Biochemist: The target is an Fe-S cluster protein from Candidatus Magasanikbacteria bacterium.

Target sequence: MDDILYKEYILELHRNPLHKKVVPNAQMEAKEVNTSCGDEISVQIYSNTQGVIEDIGHQGQGCAISQAAVSLLTDFCLGKSVREVVNITDEEMVTMLGIHISYARKNCALLGLKALQHAITNTTI

Starting minibinder: SPNKFEKYIALRPFFFEVRRLQKREGRNFSKEEIKELAREYVKNEELQELMLEAVEFIFEKAGKEKVSPEEVEKYLGEFAREYFRNQ

Structural biologist: All structures and binding effects here come from computation rather than measurement.

Biochemist: What do the binder mutations Glu6Asn and Tyr8Arg do?

Structural biologist: The variant ranks far lower, with no reliable binding mode. Both sites are in the binder's first helix. Glu6 originally touches target Thr95, while Tyr8 rests against target Leu72, Phe76 and Met96 and hydrogen-bonds to Asp75. Arginine probably suits that oily patch poorly, though the mutations aren't separated.

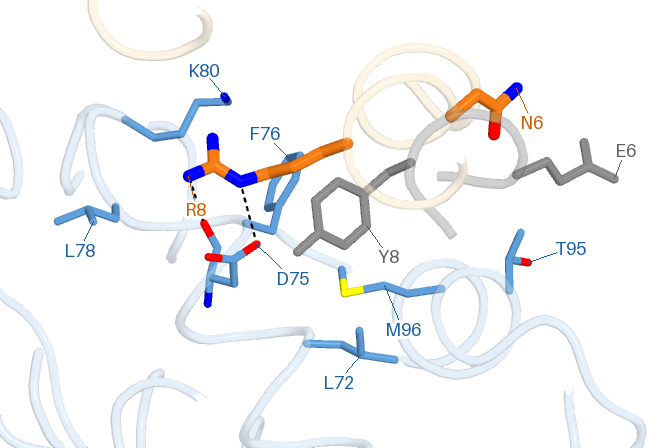
Tyr8Arg and Glu6Asn near target Asp75, Phe76 and Thr95, with old side chains gray, new ones orange and target residues blue. In every panel, a dashed line is a polar contact in that particular model; the description keeps to bonds found in a majority of the models.

Biochemist: How about Phe5Asn with Glu6Tyr?

Structural biologist: Predicted affinity falls sharply, and the binder's placement becomes uncertain. Its Phe5 normally nestles among target Phe76, Glu92, Thr95 and Met96. Small, polar asparagine would cover these poorly, but Tyr6 may contribute too.

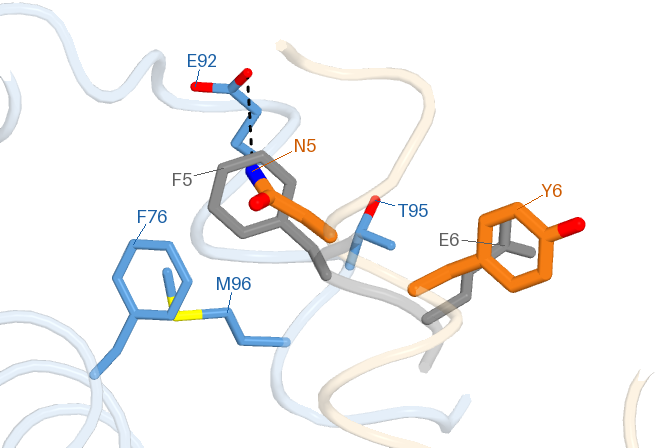
Phe5Asn and Glu6Tyr near target Phe76, Thr95 and Met96.

Biochemist: And Ala10Lys with Phe16Tyr?

Structural biologist: They are predicted to be strongly deleterious, again without a dependable complex. Ala10 only grazes target Met1 and Tyr6, and Phe16 lies against target Tyr9 and Glu12. Lysine might crowd the interface, but those contacts don't identify the cause.

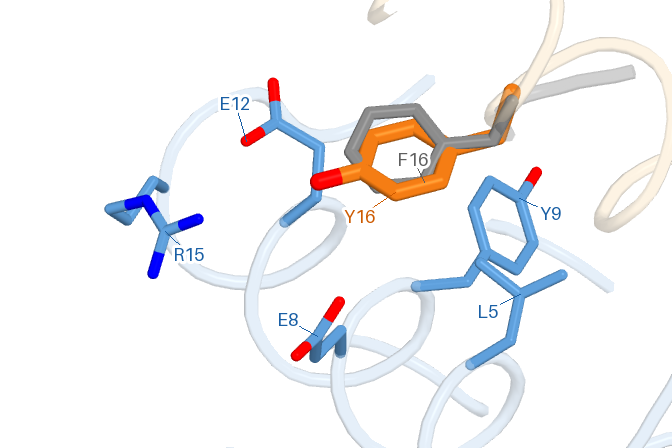
Phe16Tyr beside target Tyr9 and Glu12.

Biochemist: What happens with Tyr8Trp and Pro13Val?

Structural biologist: This variant ranks higher and becomes the incumbent. Trp8 keeps target Phe76 and Met96 but loses Leu72 and the hydrogen bond to Asp75. Val13 meets the same target residues as proline: Met1, Leu5, Tyr6 and Tyr9. Elsewhere, binder Lys4 gains a salt bridge to target Glu84, binder Phe16 reaches target Glu8, and binder Val42 reaches target Met1.

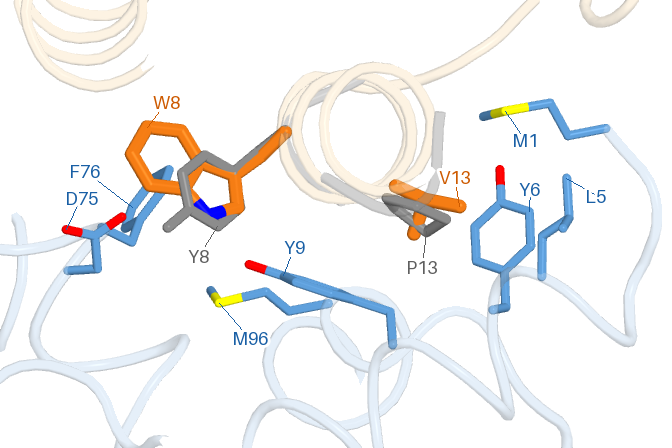
Tyr8Trp and Pro13Val with target Leu5, Tyr9, Asp75 and Phe76.

Biochemist: What if Trp8Tyr restores the tyrosine?

Structural biologist: Predicted affinity rises, making this the incumbent. Tyr8 regains contact with target Leu72 and hydrogen-bonds to both its backbone and Asp75, which probably outweighs the loss of the Lys4 salt bridge. Binder Phe84 also meets target Phe76. Only Val13 now differs from the start, so it accounts for the net gain. Unlike proline, it has a backbone NH, which may steady the helix.

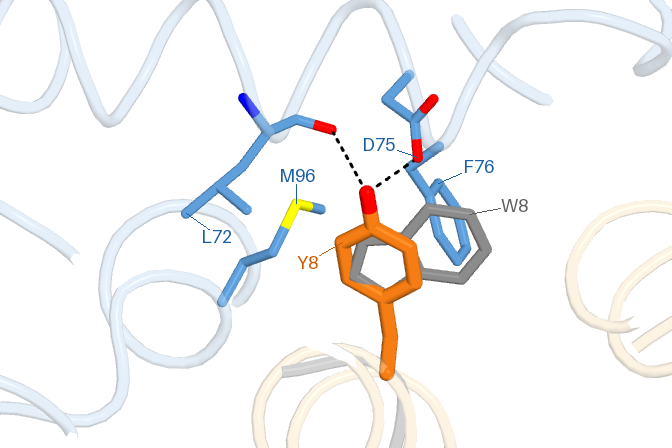
Trp8Tyr beside target Leu72, Asp75, Phe76 and Met96.

Biochemist: Does Arg20Lys change anything?

Structural biologist: It is predicted to be neutral, so Arg20 stays. Either positive side chain forms a salt bridge from the first helix to target Glu8.

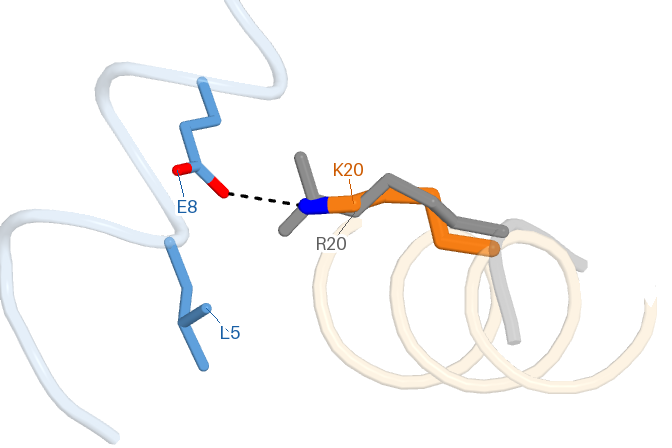
Arg20Lys near target Leu5 and Glu8.

Biochemist: And Glu17Gln, one helical turn earlier?

Structural biologist: The variant ranks level with the incumbent. Glutamine touches target Leu5 as glutamate does, suggesting the charge matters little.

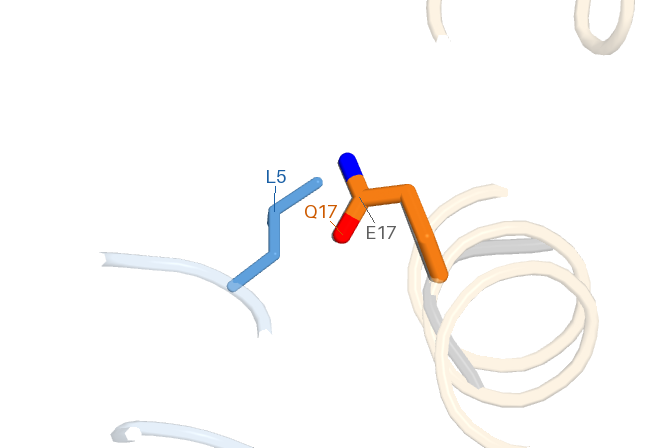
Glu17Gln beside target Leu5.

Biochemist: What about a ring there, Glu17Tyr?

Structural biologist: Predicted affinity holds steady. Tyr17 still touches target Leu5. Binder Phe16 gains that leucine, while binder Tyr41 leaves it and forms a backbone hydrogen bond with target Met1. The exchanges apparently balance, and Glu17 remains.

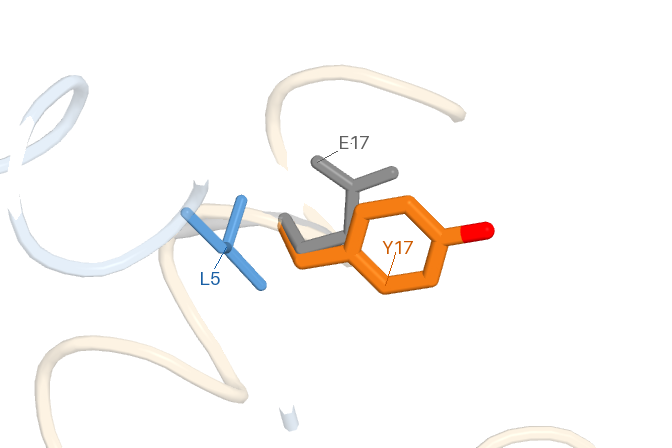
Glu17Tyr beside target Leu5.

Biochemist: How do Val13Pro and Ser30Thr fare?

Structural biologist: They rank lower. Pro13 keeps valine's neighbors, but target Glu8 loses binder Phe16 and Arg20 and has the like-charged binder Glu17 nearby. Binder Arg81 also leaves target Leu78. Position 30, in a loop, makes no lasting contact either way, so proline is the likelier cause.

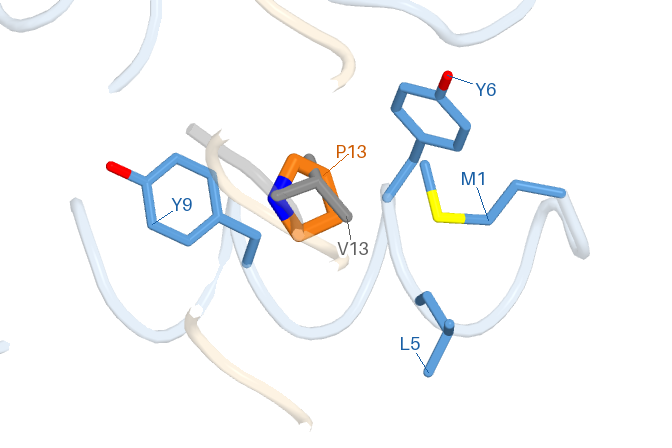
Val13Pro among target Met1, Leu5, Tyr6 and Tyr9.

Biochemist: What does Ile9Val do?

Structural biologist: The mutation is predicted to be neutral. Shorter valine keeps target Tyr6 and Met96 but gives up Tyr9, Leu72, Leu97 and Gly98. The contacts don't explain why this costs so little. Ile9 stays.

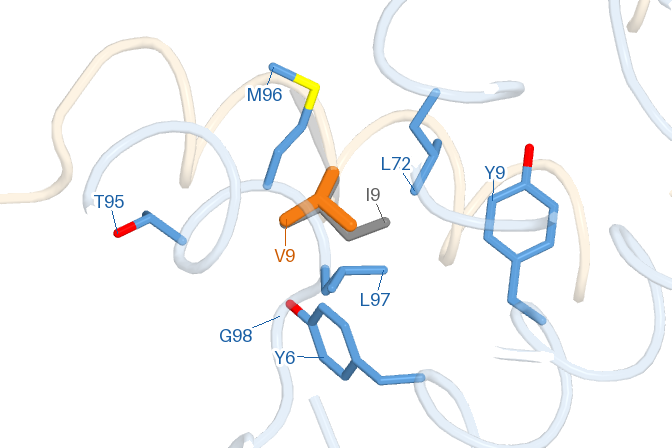
Ile9Val near target Tyr6, Leu72, Met96 and Leu97.

Biochemist: And Tyr8Arg paired with Phe14Val?

Structural biologist: Predicted affinity falls steeply. Arg8 keeps only target Phe76, loses tyrosine's hydrogen bonds and sits near the positive target Lys80. Val14 still touches target Met1, as phenylalanine does. Lost packing and charge repulsion at position 8 seem the likelier explanation, though neither mutation is isolated.

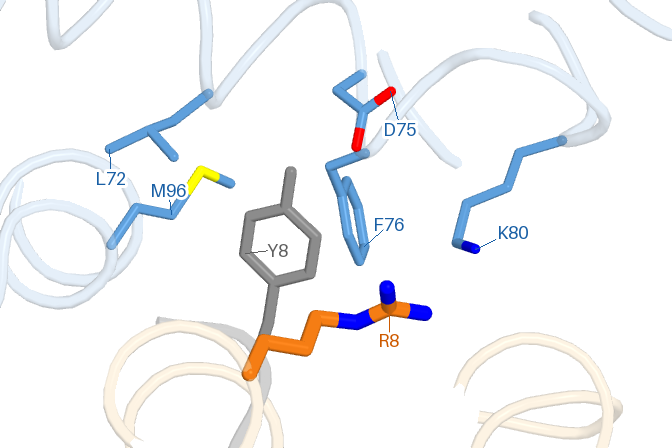
Tyr8Arg near target Asp75, Phe76 and Lys80.

Biochemist: What about Arg20Lys with Glu73Met?

Structural biologist: The ranking is essentially unchanged, and so is the incumbent. Lys20 preserves the salt bridge to target Glu8. Glu73, in the fourth helix, just brushes target Leu18, and methionine finds no steady partner, so little seems at stake.

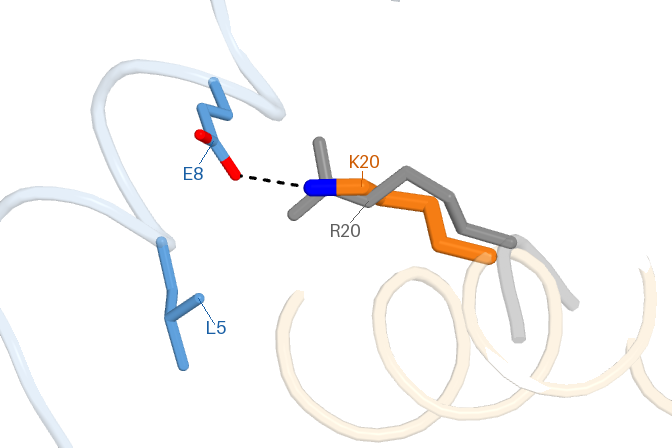
Arg20Lys near target Leu5 and Glu8.

Biochemist: How does Phe5Glu do alone?

Structural biologist: It ranks far lower, and no trustworthy complex emerges. Glutamate removes the ring from target Phe76 and Met96 and would put a negative charge near target Glu92. Both effects could hurt, and the lost ring also fits the earlier asparagine variant.

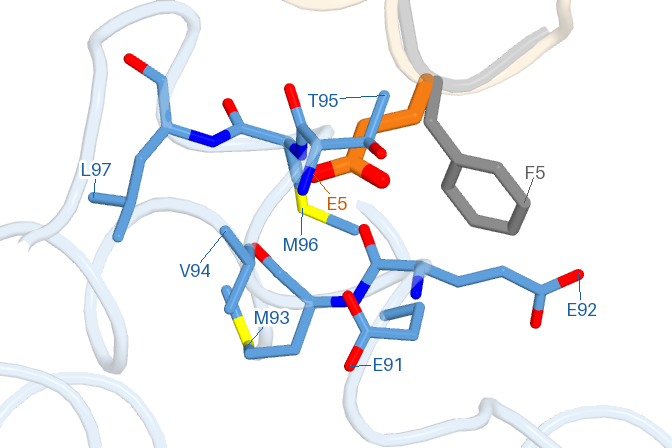
Phe5Glu laid onto the earlier design's pose, near target Glu92, Thr95 and Met96.

Biochemist: And Glu17Lys with Arg85Gln?

Structural biologist: Together they are predicted to be neutral, and neither is kept. Lys17 still touches target Leu5 despite the reversed charge. In the fourth helix, Gln85 trades arginine's glancing contacts with target Lys80 and Glu84 for a hydrogen bond to the backbone of target Gly79.

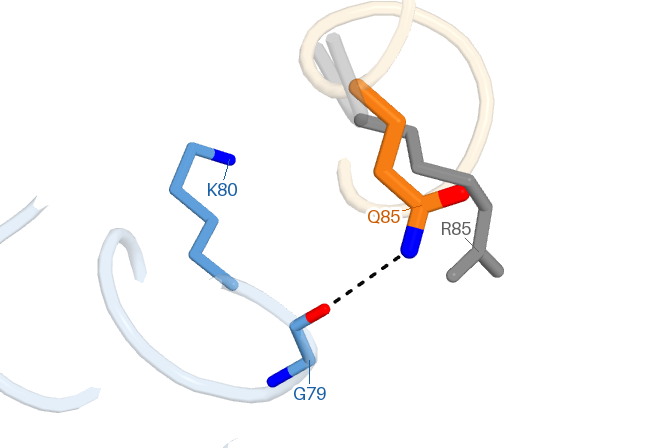
Arg85Gln near target Gly79 and Lys80.

Biochemist: What comes of Phe5Tyr and Arg24Glu?

Structural biologist: Predicted affinity hardly moves, so the incumbent stands. Tyr5 retains phenylalanine's contacts and adds a hydrogen bond to target Glu92, consistent with the ring being what matters. Position 24 has no stable target contact before or after, although binder Arg20 loses its salt bridge.

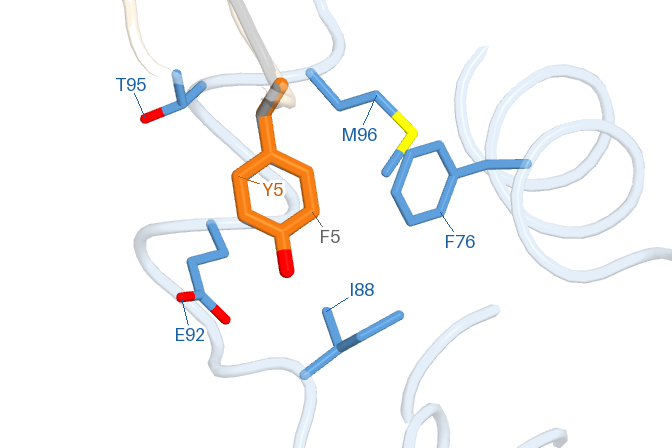
Phe5Tyr among target Phe76, Glu92, Thr95 and Met96.

Biochemist: How about Ile9Gln?

Structural biologist: It is predicted to be deleterious. Gln9 hydrogen-bonds to the backbone of target Leu97 but loses target Tyr9 and Leu72. Valine loses those too without penalty, so the likelier problem is a polar amide in hydrophobic surroundings.

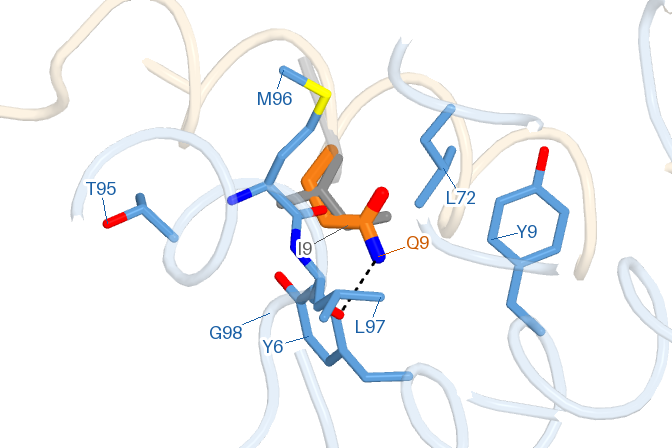
Ile9Gln near target Tyr6, Met96 and Leu97.

Biochemist: And Asn86Leu, near the binder's end?

Structural biologist: The variant ranks about the same and isn't adopted. Neither residue engages the target steadily. Binder Lys4 gains a salt bridge to target Glu84, while binder Phe84 loses its backbone hydrogen bond to target Lys80, perhaps an even trade.

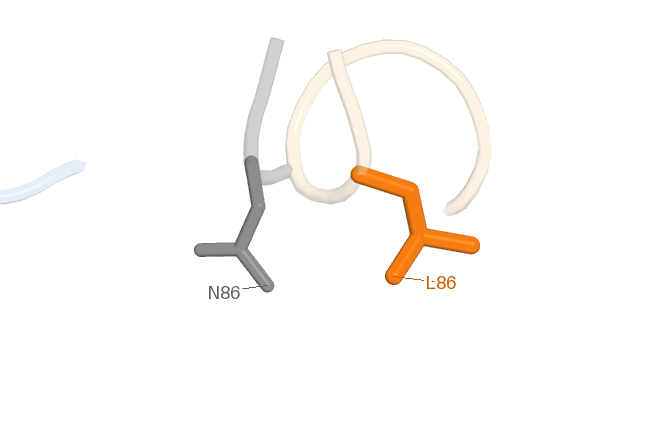
Asn86Leu, with no target residue close enough to draw.

Biochemist: What do Tyr8Trp and Val13Ser do together?

Structural biologist: Predicted affinity falls a long way. Trp8 keeps tyrosine's neighbors without its hydrogen bonds. Ser13 loses target Met1 and Leu5, and binder Phe16 and Arg20 leave target Glu8. Tryptophan alone already ranks below tyrosine, and small, polar serine probably deepens the loss.

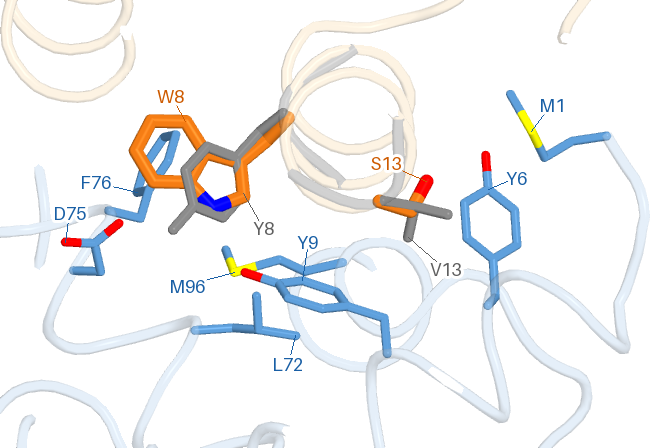
Tyr8Trp and Val13Ser with target Met1, Tyr9, Asp75 and Phe76.

Biochemist: And Val13Phe with Val42Tyr?

Structural biologist: The pair is predicted to be highly deleterious. Phe13 loses target Tyr9, while Tyr42, in a loop, still touches target Met1. Binder Phe14, Arg20 and Tyr41 lose target Met1, Glu8 and Leu5, respectively. Extra bulk may disturb the fit, but either ring could be responsible.

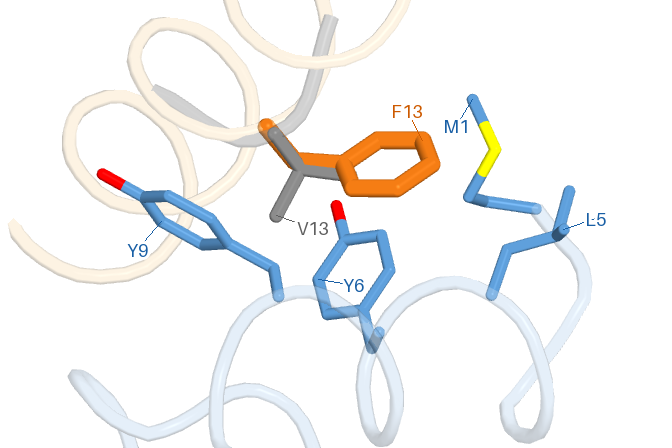
Val13Phe near target Met1, Leu5, Tyr6 and Tyr9.

Biochemist: Which design ranks highest overall?

Structural biologist: The starting binder with just Pro13Val. It ranks far higher than the start, and its interface is confidently predicted.

Final sequence: SPNKFEKYIALRVFFFEVRRLQKREGRNFSKEEIKELAREYVKNEELQELMLEAVEFIFEKAGKEKVSPEEVEKYLGEFAREYFRNQ

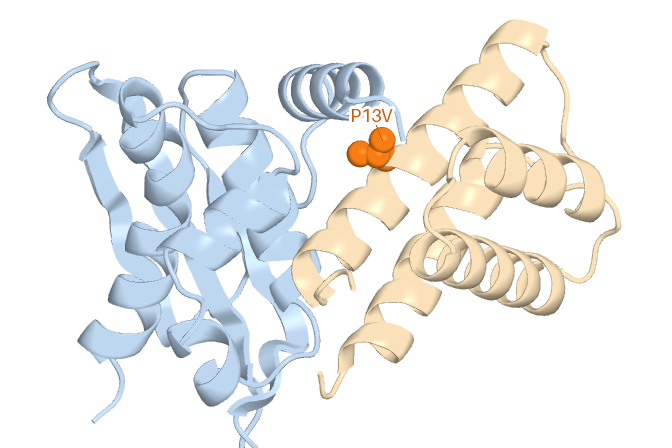
The final complex, with target pale blue, binder pale orange and the changed side chain as orange spheres.

Biochemist: So what does this target want from a binder?

Structural biologist: The predictions favor a largely hydrophobic face on the binder's first helix. Position 5 takes phenylalanine or tyrosine against target Phe76 and Met96. Position 8 prefers tyrosine, which combines ring contacts with hydrogen bonds to target Asp75 and the Leu72 backbone. Position 9 suits isoleucine or valine, and position 13 suits compact valine against target Met1, Leu5, Tyr6 and Tyr9.

Alongside these, binder Arg12 pairs with target Asp75, though it is never varied. Arginine or lysine at 20 pairs with target Glu8, and position 17 tolerates varied chemistry.

The predictions argue against glutamate at 5, tryptophan at 8, glutamine at 9 and proline at 13. Asparagine at 5, arginine at 8, and serine or phenylalanine at 13 also look unfavorable, though they appear only alongside other mutations.